Scientist: An exposed β-strand offers backbone hydrogen bonds that water already satisfies, so a binder has to replace that water while suiting the greasy and charged side chains nearby. That is the problem posed by our target, the HPr-rel-A system PqqD family peptide chaperone from Lamprocystis.

Target sequence: MKGTTPGGDRYLSPADTRVVATWGAESSVYCRRTGDTHLLSILPAELLAMLPPEPTDLETITTRMARSCAQPVTPEWTARIRSMLDELVRLELVDRLPE

Starting minibinder, 94 residues: MELTPAEQSVENALRAYLELLESENPLDKIVKLQETLEDPDDDDIIREVLDLLKEMFERARRDRDYDIEEILEEVIKEFPELFEILDEIEKKRQ

Predicted complex (target, then binder):
Amino acid sequence: MKGTTPGGDRYLSPADTRVVATWGAESSVYCRRTGDTHLLSILPAELLAMLPPEPTDLETITTRMARSCAQPVTPEWTARIRSMLDELVRLELVDRLPE
Amino acid sequence: MELTPAEQSVENALRAYLELLESENPLDKIVKLQETLEDPDDDDIIREVLDLLKEMFERARRDRDYDIEEILEEVIKEFPELFEILDEIEKKRQ
């Protein structure tokens, strides 16, 4: 009954807003919008790299990440991906589109 | 004791990185390494900073059991170009 937005939130990662250097499974990322540089561990680095340029809903992102990481889609997995996406949005490395 | 802004920024980044190596959930972490680089017109400068940070962190990982101040002293000697770039960027922000 309590619905989310129609289709839910969508996310995208515009490639021209950052500069990425990958080392091993990790990445260092300079964000042009903030001027900050971050180290992304294995999962958020893969998430940022996997995210397509077009807006994509959370369920699709979660499923693609699970396949890439050979993990089942569970509530715990979904919560991990959501948490990482929310942090990447806060850091302005990912955009969340309004309803 | 009396670090330059660039040296203090690198010490903060080193501390954050070394703490990441011992964290409970290292695979999920996003750690701020460096605050507020002026966006240069040339991506090559940004990439050079990122590459130098990588080399610095690989060096620090080898000595992670040492005192942070000792690690910082060695990094300053070993990576002078990183500090020159960071100092120059900091001056432009003035």

Colleague: The binder lays a strand along target residues 37 to 39, with a loop at either end and helices against the neighboring sheet. Every structure and binding outcome here is computed, and none is measured. The best design so far is our baseline.

Scientist: The first round is Lys29Gly+Lys54Leu. Binder Lys29 hydrogen-bonds through its backbone to target Ser41, and binder Lys54 rests on target Trp23. Is that enhancing, neutral or detrimental?

Colleague: Strongly detrimental in the prediction, with no reliable bound arrangement. Glycine may loosen the loop, but the two effects can't be separated.

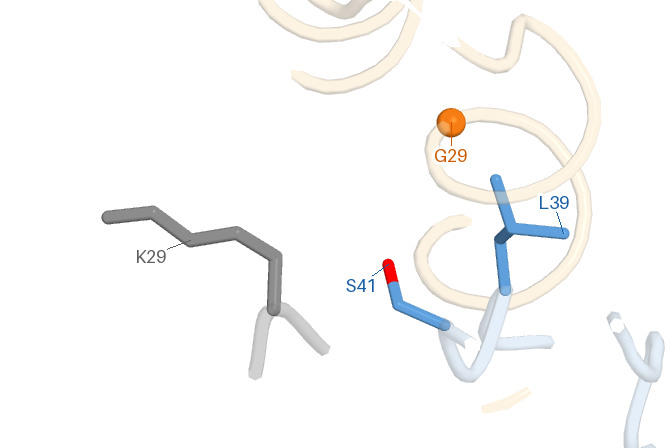
Lys29Gly overlaid on the baseline pose near target Leu39 and Ser41, with the old side chain gray, the new residue orange and target residues blue. Dashes in these pictures mark polar contacts in a single prediction; a bond that most other predictions lack is treated as absent in the text.

Scientist: What's the verdict on Leu20Lys+Leu50Tyr? Binder Leu20 touches target Leu39, and binder Leu50 covers target Val19 and Ala21.

Colleague: Unfavorable: far weaker predicted binding, with no dependable pose. A charge and a bulky ring may both fit poorly against these aliphatic groups.

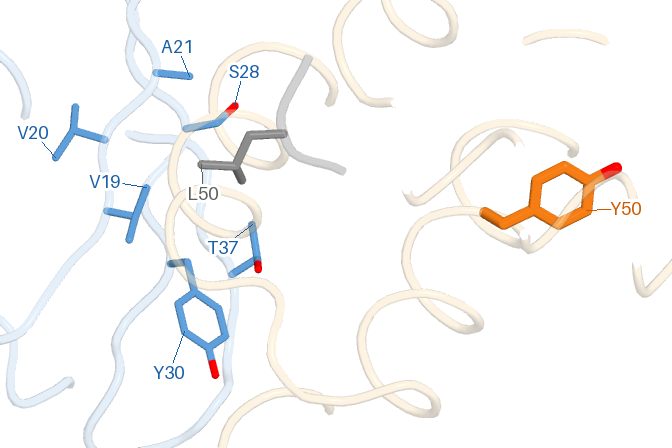
Leu50Tyr overlaid on the baseline pose near target Val19, Ala21 and Tyr30.

Scientist: Does Leu27Ser+Ile46Val make it stick better? The leucine lies against target Ile42 and Leu43, the isoleucine against target Val19 and Tyr30.

Colleague: No, predicted binding is much worse and the placement is uncertain. Both swaps remove nonpolar surface, possibly loosening both ends of the interface.

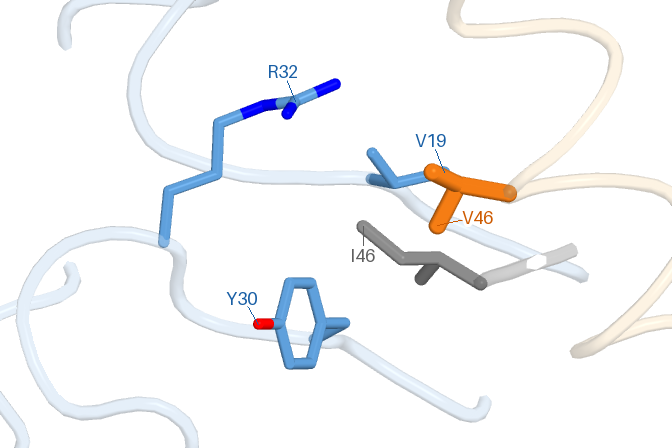
Ile46Val beside target Val19, Tyr30 and Arg32.

Scientist: Classify Leu27Phe+Val31Glu+Leu33Ile+Asp39Glu. The first three positions pair backbones with target Leu43, Leu39 and Thr37, respectively, and binder Asp39 forms a salt bridge with target Arg32.

Colleague: Severely detrimental, as modelled, leaving no trustworthy complex. I suspect the exchange of strand-friendly valine for a charge near target Leu39, though any of the four could contribute.

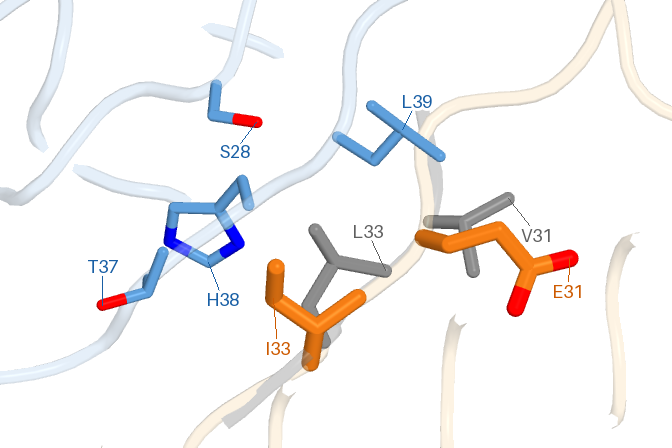
Leu33Ile and Val31Glu beside target Thr37, His38 and Leu39.

Scientist: What's the verdict on Pro26Glu+Lys54Tyr? The proline's backbone bonds to target Ser41, and the lysine leans on target Trp23.

Colleague: Unfavorable: much weaker expected binding, without a settled pose. Losing proline may free the loop, or tyrosine may crowd the tryptophan.

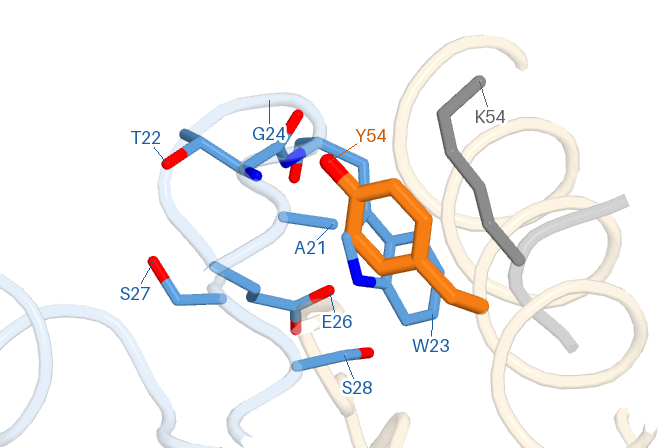
Lys54Tyr overlaid on the baseline pose near target Trp23 and Glu26.

Scientist: Does Tyr17Asp+Ile46Tyr+Leu53Asn+Phe57Leu improve the grip? Binder Tyr17 and Phe57 meet target Trp23, binder Ile46 covers target Val19 and Tyr30, and binder Leu53 grazes target Thr37.

Colleague: No, computed binding falls sharply and no clear pose emerges. Aspartate and asparagine make a largely hydrophobic face more polar, which could disturb both fold and interface.

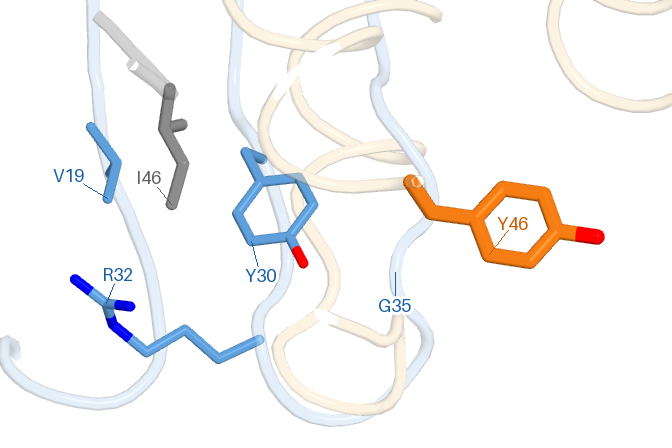
Ile46Tyr overlaid on the baseline pose near target Val19 and Tyr30.

Scientist: How would you class Pro26Gln+Lys29Ile+Thr36Lys+Phe57Tyr? The first two positions hydrogen-bond to target Ser41 and the threonine to target Gly35 and Asp36, while the phenylalanine touches target Trp23.

Colleague: Highly detrimental to predicted affinity, with the docking unresolved. Three of these residues bind through their backbones, so altered loop shape is a plausible cause.

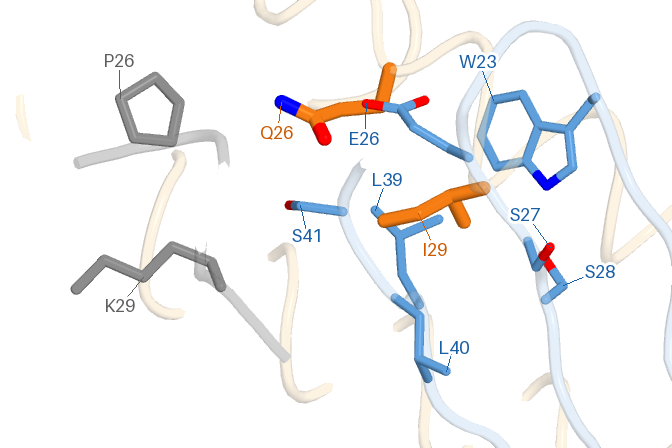
Lys29Ile and Pro26Gln overlaid on the baseline pose near target Leu39, Leu40 and Ser41.

Scientist: And the verdict on Asp28Glu+Asp43Ala? These aspartates form salt bridges with target Arg80 and Arg32, respectively.

Colleague: Unfavorable: far weaker modelled binding, and no credible pose. Alanine can't make a salt bridge, and glutamate's extra length may misplace the other charge.

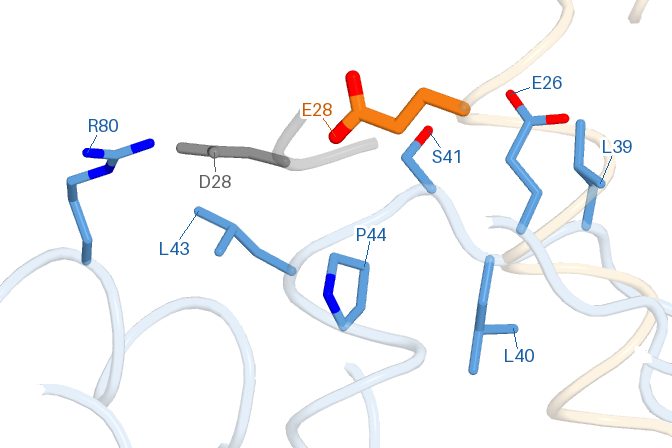
Asp28Glu overlaid on the baseline pose near target Ser41 and Arg80.

Scientist: Does Leu33Phe+Leu37Glu help it hold on? Binder Leu33 sits against target Thr37, His38 and Leu39, and binder Leu37 against target Tyr30.

Colleague: No, it is predicted to bind much worse, in no definite orientation. The ring may be too large for the strand position, while glutamate gives up a greasy contact.

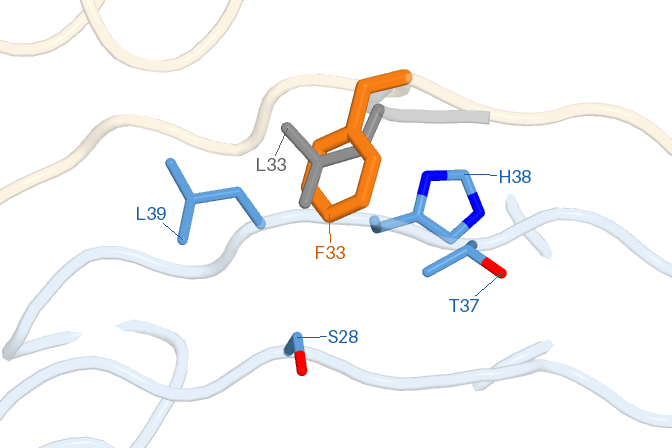
Leu33Phe beside target Thr37, His38 and Leu39.

Scientist: Classify Leu27Phe+Gln34Asn+Glu35Lys+Glu38Leu. The leucine contacts target Ile42 and Leu43, and the glutamine pairs backbones with target Thr37. Binder Glu35 skims target Gly35 and Asp36, and binder Glu38 skims target Tyr30.

Colleague: Enhancing, by prediction, so this becomes the baseline. Binder Lys35 forms a salt bridge with target Asp36 and bonds to the backbone of target Thr34. Binder Leu38 meets target Thr37, and binder Phe27 rests on target Ile42. Replacing a like charge with an opposite one plausibly helps, although no swap is isolated. The gain comes despite binder Asn34 having no stable contact and binder Thr36 and Leu37 losing hydrogen bonds.

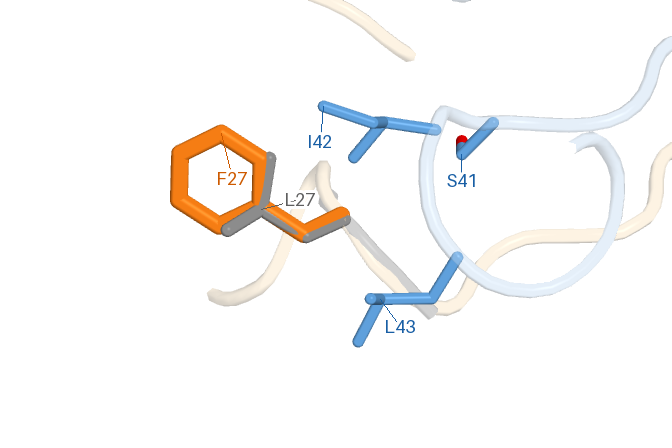
Leu27Phe beside target Ser41, Ile42 and Leu43.

Scientist: What's the verdict on Leu33Ala+Lys54Val? Here the leucine touches target Thr37 and Leu39, and the lysine touches target Trp23.

Colleague: Unfavorable: weaker predicted binding. Valine still reaches the tryptophan, but alanine falls short of target Leu39, and binder Lys35 loses its salt bridge and hydrogen bond. Alanine keeps the backbone pairing, so thinner side-chain packing may be part of the cost.

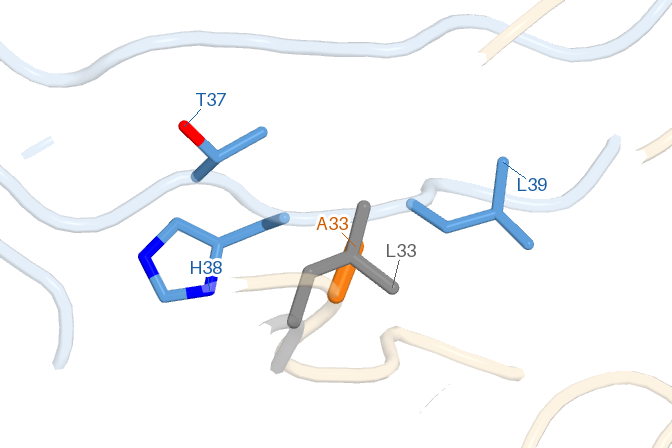
Leu33Ala beside target Thr37, His38 and Leu39.

Scientist: Does Lys32Tyr+Ile46Lys stick better? The lysine pairs with target Asp36 and lies along target His38, while the isoleucine covers target Val19 and Tyr30.

Colleague: No, expected binding is far worse, with no convincing complex. One swap removes a salt bridge, and the other probably puts a positive charge on a nonpolar patch near target Arg32.

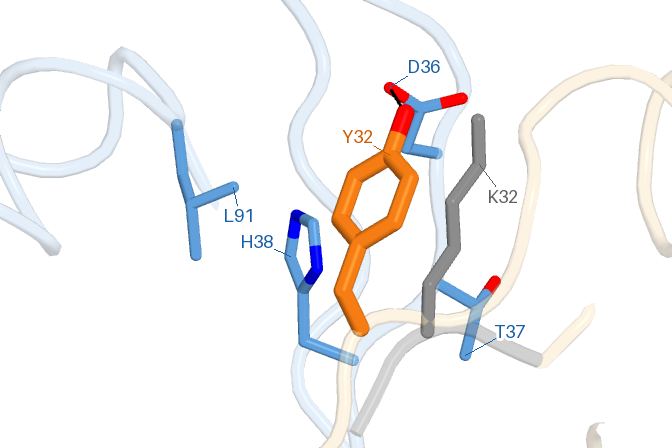
Lys32Tyr beside target Asp36, His38 and Leu91.

Scientist: Classify Lys29Gly+Lys54Leu on this baseline. The first lysine bonds through its backbone to target Ser41, and the second touches target Trp23.

Colleague: Enhancing in the prediction, and both swaps carry forward. Glycine keeps the backbone bonds, while leucine spreads across target Ala21 to Trp23 and Glu26 to Ser28, although binder Tyr17 leaves the tryptophan. This pair fares very badly in the first round, so its effect depends on context. Perhaps the four intervening swaps steady the pose enough to accommodate it.

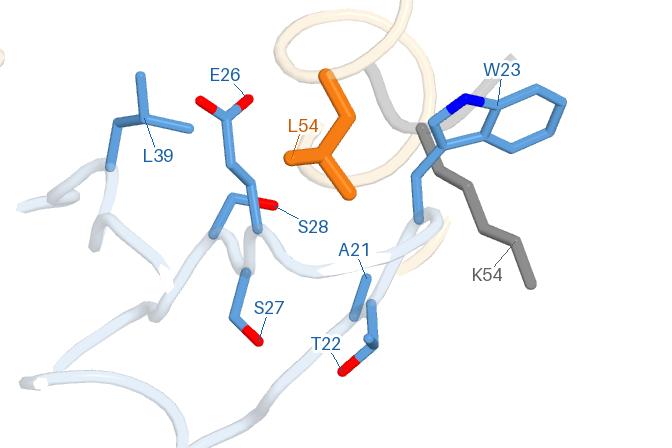
Lys54Leu beside target Ala21, Trp23, Glu26 and Ser28.

Scientist: Your verdict on Phe27Ile+Asp51Glu? The ring contacts target Ile42 and Leu43, and the aspartate only brushes target Ala21.

Colleague: Indifferent: no real change in computed binding, so the baseline stays. Isoleucine retains the contact with target Ile42 and the backbone bond to target Leu43, and glutamate remains peripheral. Either hydrophobic residue seems adequate at binder position 27.

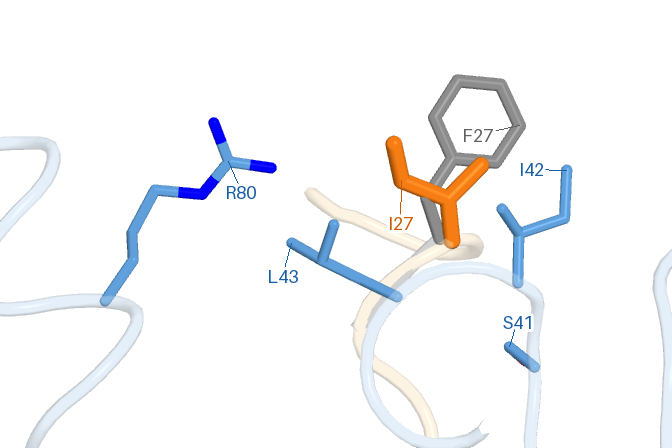
Phe27Ile beside target Ile42, Leu43 and Arg80.

Scientist: Does Leu20Ile+Thr36Phe+Leu37Gly+Leu54Ala tighten binding? Binder Leu20 and Leu37 hardly reach the target, binder Thr36 hydrogen-bonds to target Thr37, and binder Leu54 covers the patch around target Trp23.

Colleague: No, predicted binding stays roughly level, and the baseline is kept. Alanine holds only the tryptophan contact, but phenylalanine leans on target Thr37, binder Lys35 gains a salt bridge to target Asp36, and binder Pro40 bonds to target Arg32. Gains may offset losses, or leucine's broad contact may matter less than it appears to.

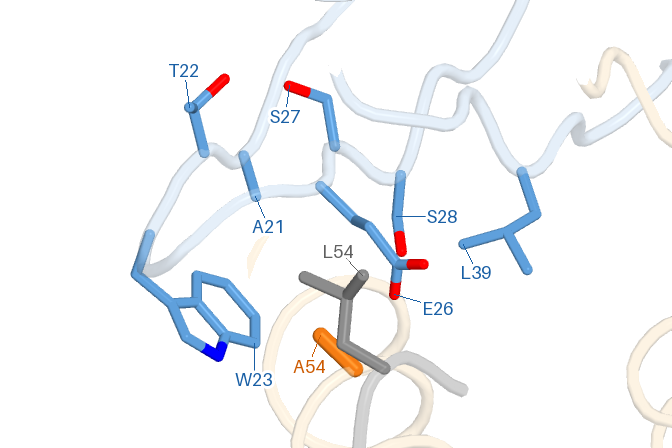
Leu54Ala beside target Ala21, Trp23 and Ser28.

Scientist: Is Leu33Ile+Leu53Tyr enhancing, neutral or detrimental? Binder Leu33 now makes only a backbone bond to target Thr37, which binder Leu53 just grazes.

Colleague: Enhancing, as modelled, and both join the baseline. Isoleucine keeps that bond and fits against target Thr37, His38 and Leu39, while tyrosine also covers the threonine. A β-branched side chain suits a strand, and the ring reaches farther than leucine, so either could contribute.

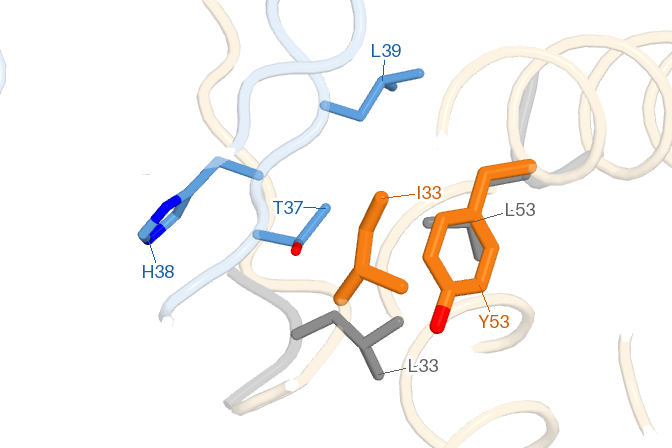
Leu33Ile and Leu53Tyr beside target Thr37, His38 and Leu39.

Scientist: What's the verdict on Leu20Ile+Val31Glu? The leucine brushes target Ser41, and the valine pairs backbones with target Leu39.

Colleague: Unfavorable: far weaker predicted binding. The backbone bond survives and isoleucine reaches target Leu39, but binder Tyr17 loses target Glu26 and binder Ile30 loses target His38. Val31Glu is the likelier cause, since both rounds containing it fare very badly, whereas Leu20Ile also appears in a neutral one.

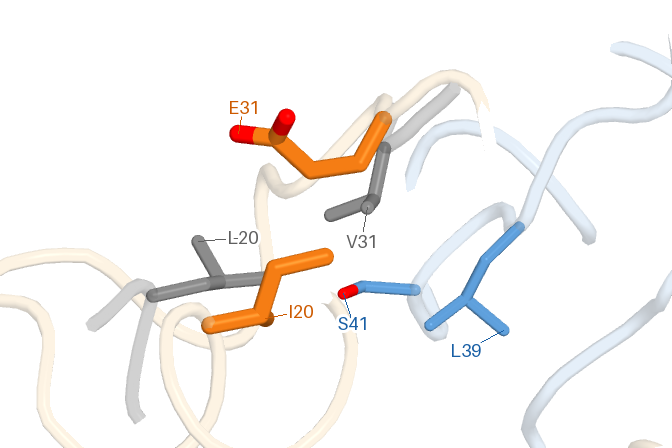
Val31Glu and Leu20Ile beside target Leu39 and Ser41.

Scientist: Does Arg47Lys+Phe57Leu make it stick better? The arginine lies on target Val19 and bonds to the backbone of target Val20, and the phenylalanine touches target Leu39.

Colleague: No, modelled binding is much worse. Lysine shifts onto target Val20 and Ala21 without the hydrogen bond, while leucine still touches target Leu39. Arginine's bonding reach or the ring's bulk may matter, however conservative the swaps look.

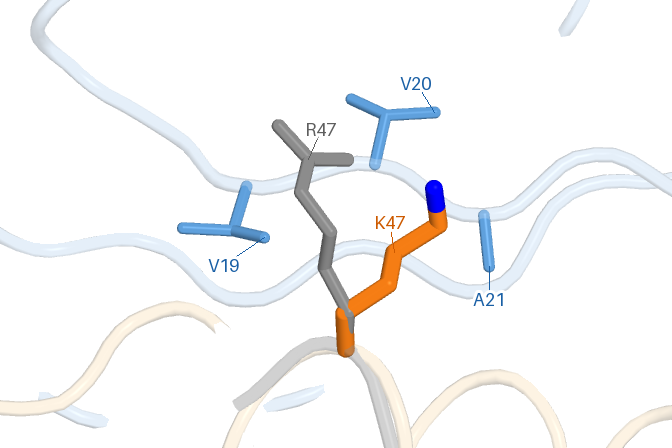
Arg47Lys beside target Val19, Val20 and Ala21.

Scientist: Classify Asn34Leu+Glu55Phe. In this baseline the asparagine pairs backbones with target Thr37, and the glutamate rests against target Trp23.

Colleague: Strongly detrimental to predicted affinity, with no reliable placement. The old contacts don't explain it, since both new residues could in principle make them.

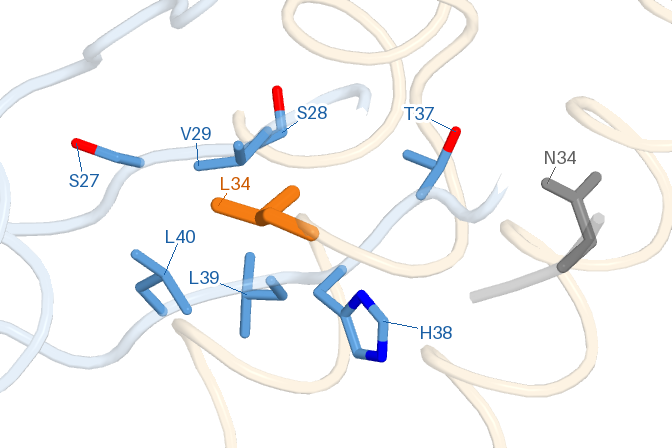
Asn34Leu overlaid on the baseline pose near target Thr37, His38 and Leu39.

Scientist: Which design comes out best overall?

Colleague: The one carrying Leu27Phe+Lys29Gly+Leu33Ile+Gln34Asn+Glu35Lys+Glu38Leu+Leu53Tyr+Lys54Leu. It is predicted to bind far better than the start, with a confidently modelled interface.

Final sequence: MELTPAEQSVENALRAYLELLESENPFDGIVKINKTLLDPDDDDIIREVLDLYLEMFERARRDRDYDIEEILEEVIKEFPELFEILDEIEKKRQ

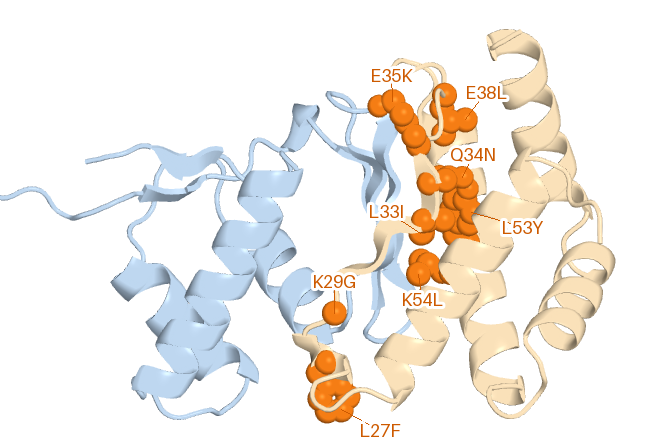
The final complex, with the target pale blue, the binder pale orange and side chains that differ from the start as orange spheres.

Scientist: So what does this target want from a binder?

Colleague: The predictions favor a strand and flanking loops whose backbone follows target Gly35 through Leu43. Along it they favor β-branched hydrophobic residues at binder positions 30, 31 and 33, with Ile30 reaching target Leu40, Pro44 and Leu88. Binder position 27 takes phenylalanine or isoleucine against target Ile42.

On the binder's helix, they favor aliphatic Ile46 and Leu50 over target Val19 and Tyr30, and aromatic Tyr53 and Phe57 against target Thr37 and Leu39. Leucine suits binder position 54 beside target Trp23, depending on context. Around that core they favor complementary charges: binder Asp28 and Asp43 opposite target Arg80 and Arg32, and binder Lys32 and Lys35 beside target Asp36. Binder Arg47 adds a hydrogen bond to the target's backbone.

The predictions disfavor glutamate at binder position 31, alanine or phenylalanine at 33, valine, tyrosine or lysine at 46, and removal of those salt bridges. Every round combines swaps, so each single-position preference remains an inference.